# A minibinder interface with Mini-ribonuclease 3

The starting design was a 78-residue minibinder modelled against Mini-ribonuclease 3 from Bacillales. All structures and outcomes described here were computational predictions, and none was tested experimentally.

Target sequence: MERVSKVIDPVISPVVPTDVPINMLSPVVLAYVGDAVFEIYIRQRLVAGFNRKPHELHRAATGYVSAAAQAKLLERWVPLLSEEEADIVRRGRNTKSGQPPKNADPADYRHATALECLVGHLYYHGQKERLEQLMDLAFVTNKQD

Starting binder sequence: SRMFSRKTFLLLMRQFLKYVKREHPGYARKADEILRFVEANPDYREMNEEFLSFLFSGDGNPKAFVDAFYDRFVKAAQ

Computed backbone of the complex, before any changes:
């Protein structure tokens, strides 16, 4: 009997605009999609753990998806990024994406947007293994205590 | 407990050392020596712990980490 030891791969294929190449999507648009991709990745990993009480799942997810948490995760990613990926992060960080939420640190918001921009980029370009590698840095290993 | 599989550790260490060489070209020789050492050593537990500690510190200096890692593992094994 053969077992799959990894988390079931998110199967939603990108739906791309027909009038623009995906490499022309702006950092703001990439971050818009990357926000959702990051969250579904986090939520699936939390459910795959052993604690599935709903209020604890909601609280745990907030600890990963907040601007502050994403900024810290990006700091872990930076020394692992290729030149192309670092460039995507830089463009996302430099983007005028609107006003940060009133209770968010503006620097954290910019870094969170940069992280989401890279996530959106990896998602649209089908780089699932790369995205999984980077997302693992939010967690210790494949095995949770 | 925080520990990468050996496959993941090697992959991320290669990416990190490539980043170091790109950002700090004067470290290229030391980075290459570290890579050869980690690839040659199946017992990676302590190296993994050191690397994870650096990654999770949030404000680690890549050059300082490389220097400390080299001294602790590579130089000490010579």
């Amino acid at each position: 009997m053969e077992r799959v030891s990894k988390v079931i791969d998110p199967v939603i294929s990108p739906v791309v605009p027909t009038d623009v190449p995906i490499n022309m999507l702006s950092p703001v648009v990439l971050a818009y999609v990357g926000d959702a991709v990051f969250e579904i990745y986090i939520r699936q990993r939390l459910v795959a753990g052993f604690n599935r009480k709903p209020h604890e799942l909601h609280r745990a997810a907030t600890g990963y998806v907040s601007a502050a948490a994403q900024a810290k995760l990006l700091e872990r990613w930076v020394p692992l990024l290729s030149e192309e990926e670092a460039d995507i992060v830089r463009r996302g960080r430099n983007t005028k994406s609107g006003q940060p939420p009133k209770n968010a640190d503006p620097a954290d918001y910019r870094h969170a947007t940069a992280l989401e921009c890279l996530v959106g980029h990896l998602y649209y370009h089908g780089q699932k293994e790369r995205l999984e590698q980077l997302m693992d840095l939010a967690f210790v290993t494949n095995k949770q205590d | 407990s925080r520990m990468f599989s050996r496959k993941t550790f090697l992959l991320l260490m290669r990416q990190f050392l490539k980043y170091v060489k790109r950002e700090h070209p004067g470290y290229a020789r030391k980075a290459d020596e570290i890579l050869r050492f980690v690839e040659a050593n199946p017992d990676y537990r302590e190296m993994n712990e050191e690397f994870l500690s650096f990654l999770f510190s949030g404000d680690g200096n890549p050059k300082a980490f490389v220097d400390a890692f080299y001294d602790r593992f590579v130089k000490a094994a010579q």

The binder rested its first and third helices against the target. Its Leu12, Gln15 and Leu55 gathered around target Leu80, while its Phe16 and Tyr19 covered target Pro79 and its Phe56 met target Arg76. Binder Leu11 and Phe4 reached Gln133 and Leu137 on a second target helix, and the binder's N-terminus lay beside the target's C-terminal tail.

## The first helix and the binder's loops

The first design, Y19R, was predicted to bind worse than the start, which remained the baseline. Binder Tyr19 had rested on target Val78 and Pro79, whereas the arginine variant could not be placed reliably. An aromatic ring probably suited this nonpolar surface better than a flexible, charged side chain.

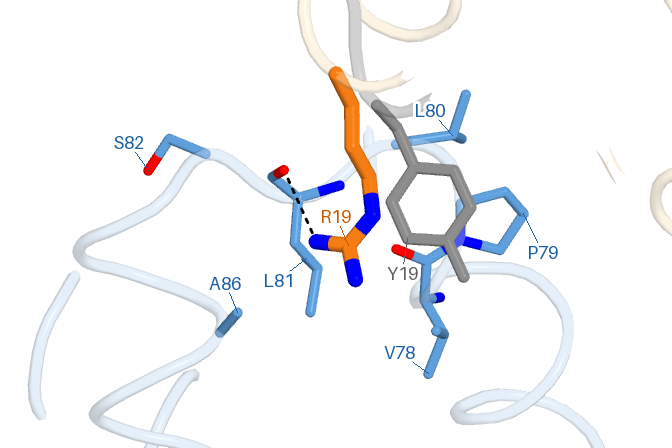
Y19R near target Val78 to Ser82, with the old side chain in gray, the new one in orange and target residues in blue. These views use one predicted model apiece and draw its polar contacts as dashes; only those that persist from model to model count as bonds in the text.

S1R was also a predicted loss and was dropped. The backbone of binder Ser1 had formed a hydrogen bond to target Asp145. Although arginine might have paired with that acid, no dependable binding arrangement emerged, leaving the cause unclear.

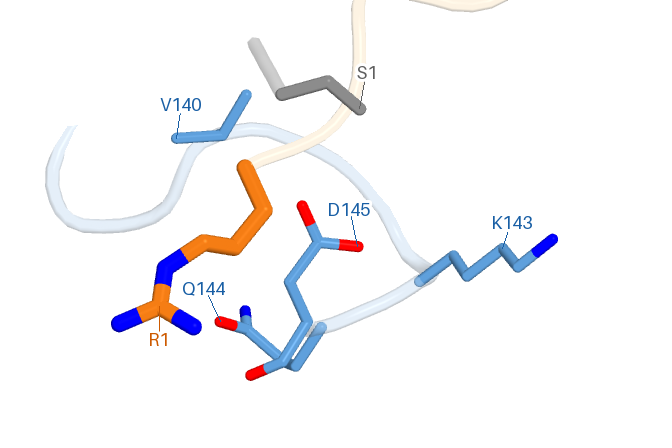
S1R, overlaid on the baseline pose, near target Val140, Lys143, Gln144 and Asp145.

R2N+F4L+Y19R was predicted to bind far better and became the baseline. Binder Leu4 touched target Asp136, Leu137 and Val140, where phenylalanine had met only Leu137. Binder Asn2 gave up arginine's contact with Val140 and merely grazed the tail, while Arg19 lay on target Pro79 and hydrogen-bonded to the Val78 backbone. Binder Ser1 switched from target Asp145 to Thr141, and binder Thr8 gained a hydrogen bond to Asp136. Since Y19R alone had been unfavorable, a resettled N-terminus was a plausible explanation, although no single change could be credited.

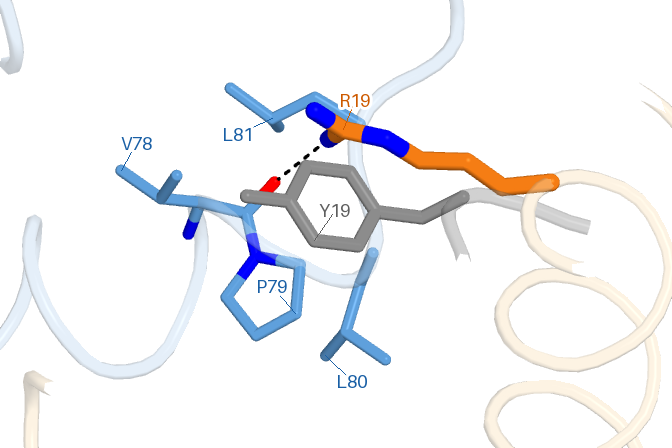
Y19R within the combined design, beside target Val78 to Leu81.

G60K brought a further predicted gain and was carried forward. Binder Gly60, in a loop, had made no lasting contact, but lysine lay against target Pro79 and hydrogen-bonded to the backbone of Glu75. Its hydrocarbon stem and terminal amine appeared well matched to a proline ring with a carbonyl nearby.

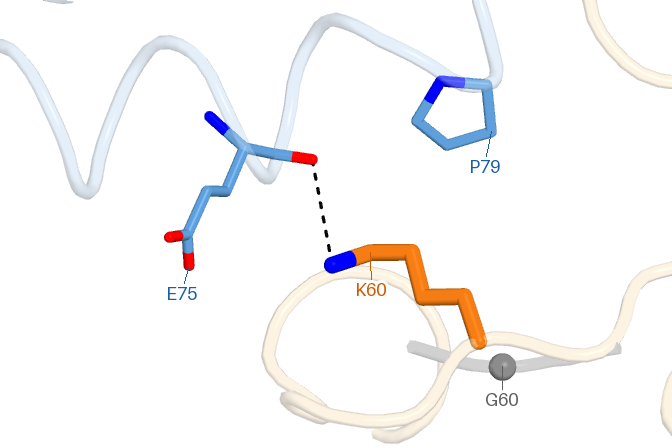
G60K beside target Glu75 and Pro79.

T8K was predicted to be very harmful and was discarded. Binder Thr8 had both touched and hydrogen-bonded to target Asp136, whereas the lysine variant had no reliable placement. Despite its complementary charge, lysine may have been too long to reproduce this close polar contact.

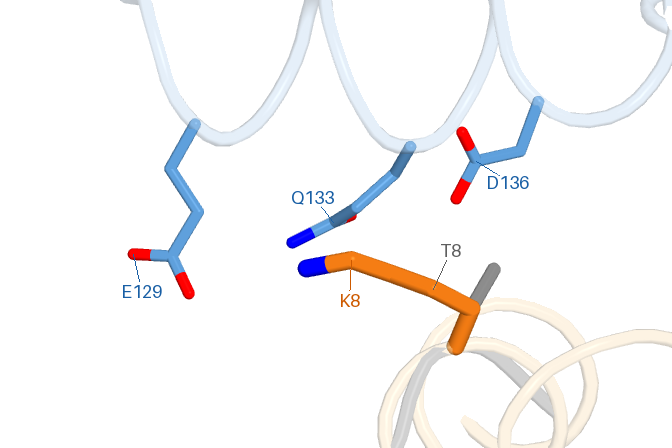
T8K, overlaid on the baseline pose, near target Glu129, Gln133 and Asp136.

## The third helix and the surface around target Pro79

With E49L, predicted binding worsened, and the baseline stood. Neither glutamate nor leucine at this third-helix position held a steady contact with the target. The backbone hydrogen bond between binder Ser1 and target Thr141 disappeared, but nothing local explained the result.

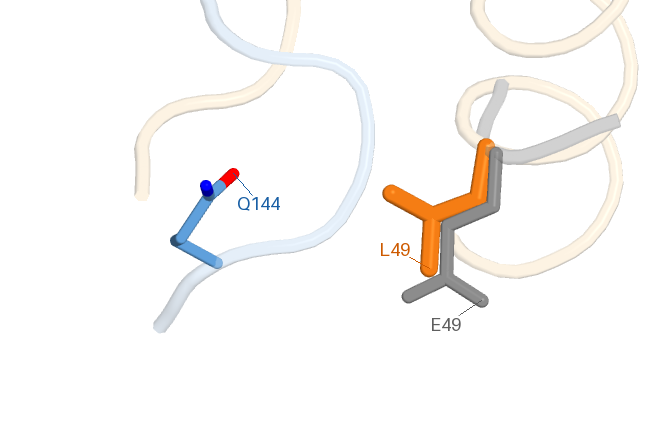
E49L near target Gln144.

R19V+E49S was predicted to be helpful, and both changes entered the baseline. Binder Val19 settled on target Leu80, replacing arginine's contacts with Val78 and Pro79, while binder Ser49 formed a hydrogen bond to target Gln144. Binder Phe51 lost its contact with Leu80. This design alone could not separate the new nonpolar contact from the new polar one.

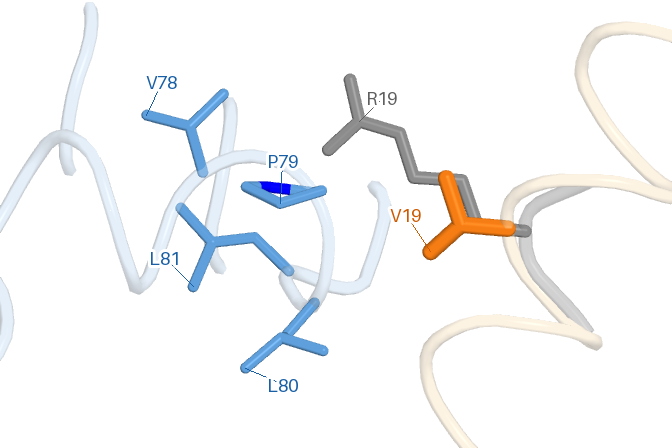
R19V beside target Val78 to Leu81.

F56N was predicted to bind worse and was not kept. Binder Phe56 had spanned target Arg76 and the loop residues Val140, Thr141 and Asn142. Asparagine offered only a hydrogen bond to Arg76, and binder Ser1 lost its backbone pairing with Thr141. The small polar group apparently could not replace a ring bridging helix and loop.

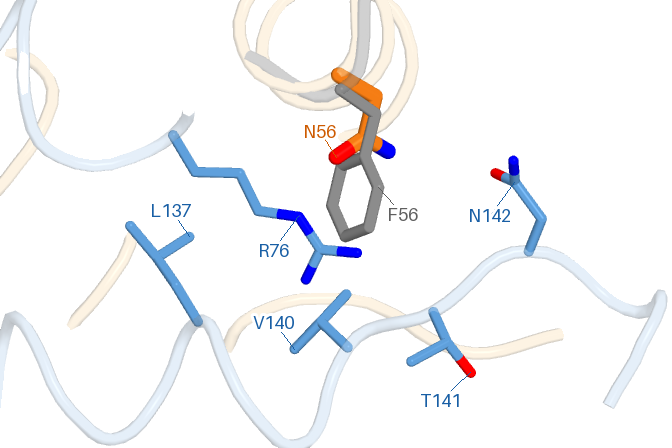
F56N among target Arg76, Leu137 and Val140 to Asn142.

The reversal V19R produced a large predicted loss, so valine stayed. Binder Arg19 hydrogen-bonded to the backbones of target Val78 and Leu81, and binder Phe51 returned to target Leu80, but valine's own contact with that leucine was gone. By isolating position 19, this design suggested that compact nonpolar packing was worth more there than added hydrogen bonds.

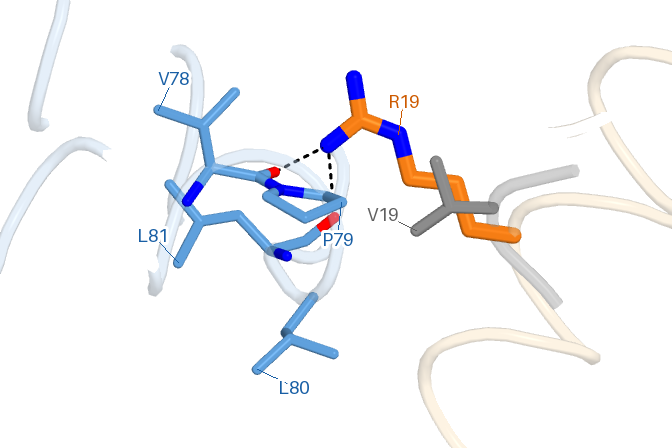
V19R beside target Val78 to Leu81.

## The surface around target Leu80 and Gln133

L12R+R22E+F54M was predicted to bind far worse and was rejected. In the baseline, binder Leu12 had contacted target Leu80, Gln133 and Leu137, binder Arg22 had formed a salt bridge with target Glu83, and binder Phe54 had covered target Pro79. The variant found no convincing position on the target. Burial of a charge, repulsion from Glu83 and loss of a ring could each have contributed.

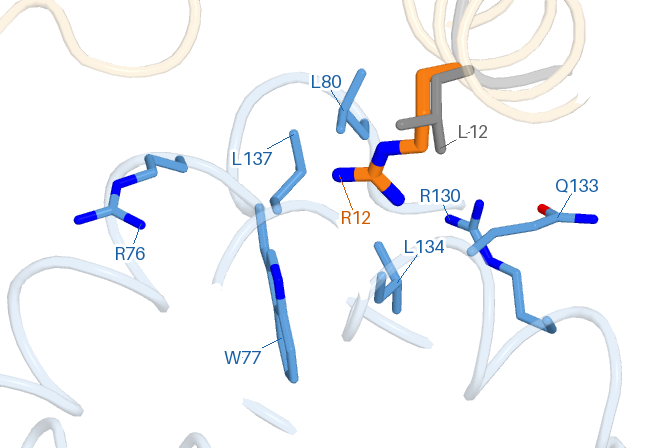
L12R, overlaid on the baseline pose, among target residues including Leu80, Gln133 and Leu137.

L12V was likewise predicted to be very harmful, and leucine was retained. Binder Val12 still touched target Leu80 but no longer reached Gln133 or Leu137. Nonpolar character alone therefore seemed insufficient: the side chain probably needed enough length to engage both target helices.

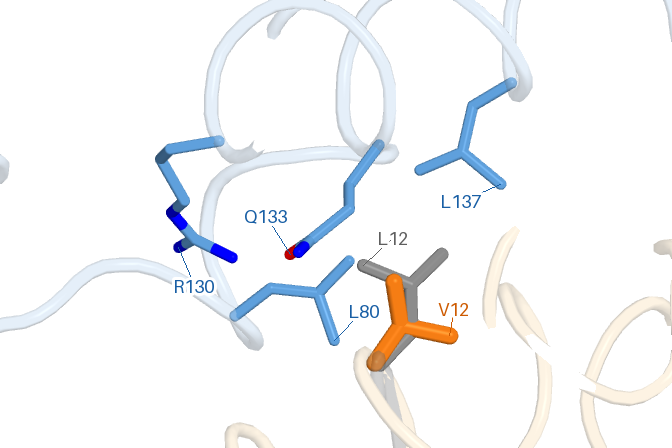
L12V among target Leu80, Arg130, Gln133 and Leu137.

Q15E+L55E gave a large predicted loss and was set aside. Binder Gln15 had only brushed target Leu80 and Arg130, whereas binder Leu55 had sat against Leu80 and Leu137. No trustworthy complex was obtained with the glutamates. The cost of burying a carboxylate between leucines was a likely cause, although neither change was examined alone.

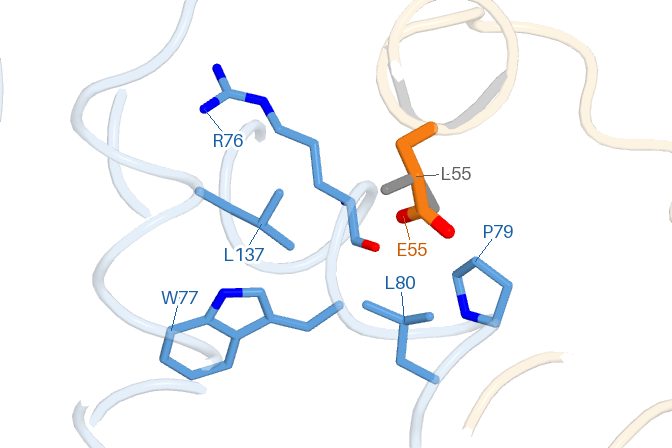
L55E, overlaid on the baseline pose, near target residues including Arg76, Leu80 and Leu137.

L11A improved predicted binding and joined the baseline. Alanine kept leucine's contact with target Gln133, while binder Leu4, Thr8 and Gln15 gained packing against target Asp136, Gln133 and Leu80, respectively. Removing bulk here may have let the first helix settle closer to the target.

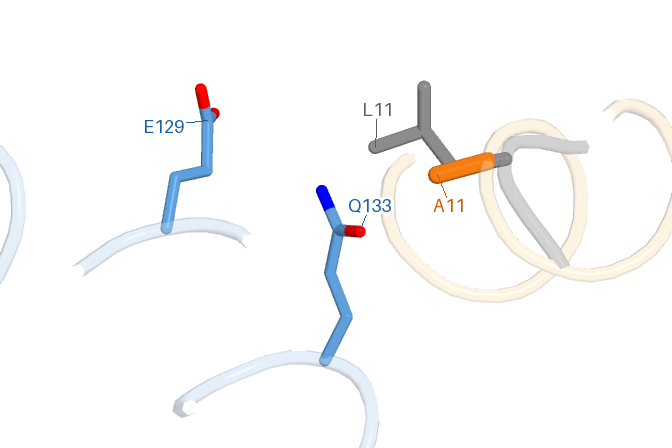
L11A beside target Glu129 and Gln133.

## The target's tail and the interface margins

F56W was predicted to be harmless but no improvement, so phenylalanine remained. Binder Trp56 covered the same target residues, Arg76 and Val140 to Asn142. Binder Asn2 gained hydrogen bonds and packing with target Thr141, while binder Ser1 lost its backbone pairing with that residue. Either aromatic side chain seemed able to span the site.

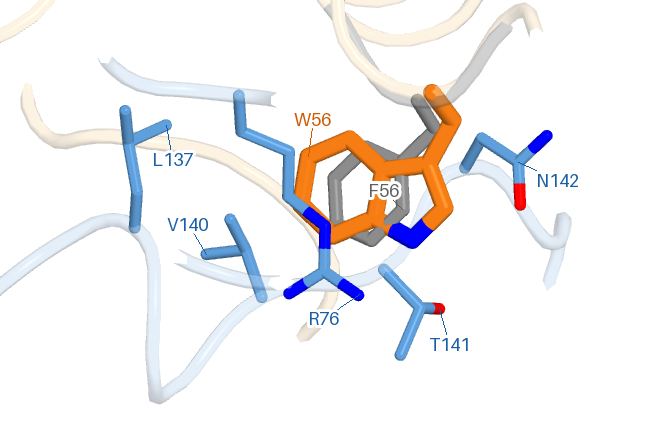
F56W among target Arg76, Leu137 and Val140 to Asn142.

T8Y+V19W was predicted to bind worse and was not adopted. Binder Tyr8 still touched target Gln133 and Asp136, but reached Glu132 and hydrogen-bonded there instead of to Asp136. Binder Trp19 rested on target Pro79, where valine had by then only lightly touched Pro79 to Leu81. New contacts from binder Gln15 to target Arg130 and from binder Arg22 to the target Leu81 backbone did not compensate. The displaced hydrogen bond or either bulky ring might have been responsible.

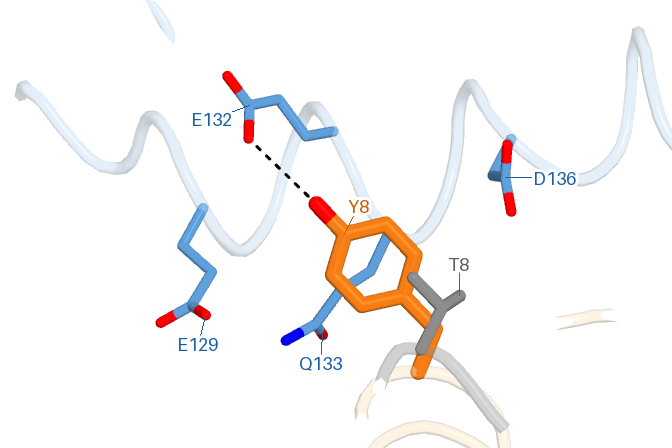
T8Y beside target Glu129, Glu132, Gln133 and Asp136.

S49E left predicted binding about the same, and the baseline kept serine. Binder Ser49 no longer held its earlier hydrogen bond to target Gln144, and glutamate made no stable contact either. This supported valine as the main source of the predicted gain from R19V+E49S.

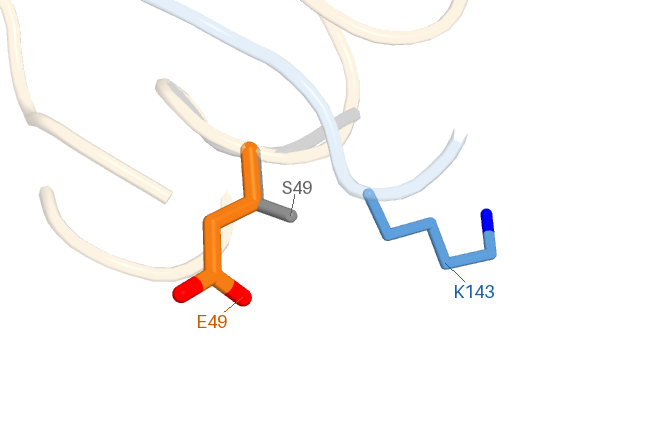
S49E near target Lys143.

## The assembled interface

The best design was the baseline established by L11A. It carried R2N+F4L+L11A+Y19V+E49S+G60K relative to the start and was predicted to bind far better, with a confidently modelled interface.

Final binder sequence: SNMLSRKTFLALMRQFLKVVKREHPGYARKADEILRFVEANPDYREMNSEFLSFLFSGDKNPKAFVDAFYDRFVKAAQ

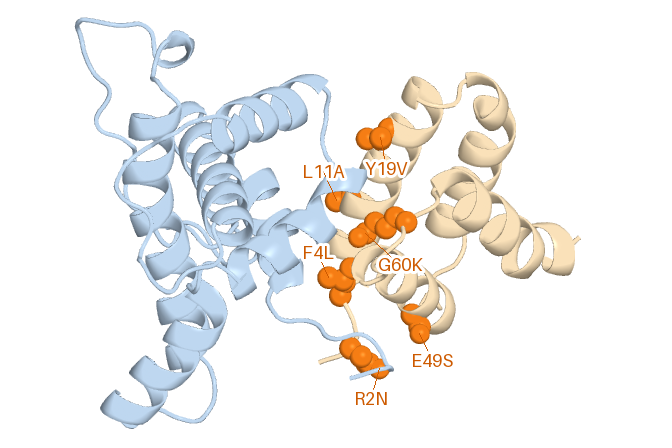
The final complex, with the target in pale blue, the binder in pale orange and side chains that differ from the start as orange spheres.

The predictions favored a nonpolar center in which binder Leu12 and Leu55 each bridged target Leu80 and Leu137, with binder Phe16 and Phe54 covering target Pro79. They also favored an aromatic residue at binder position 56, between target Arg76 and the tail. Around this center, the preferred binder residues were threonine at 8 to bond with target Asp136, a small alanine at 11, a compact valine at 19 and lysine at 60 to reach the target Glu75 backbone. Binder Asn2 and Leu4 were supported only as part of a combined change, and position 49 accepted serine or glutamate but fared worse with leucine.

The predictions argued against shortening binder Leu12, replacing the ring at 56 with a small polar group, or placing long basic side chains at 1, 8 or 19. Charges at 12 and 55 also appeared unfavorable, although that evidence came only from designs with several changes.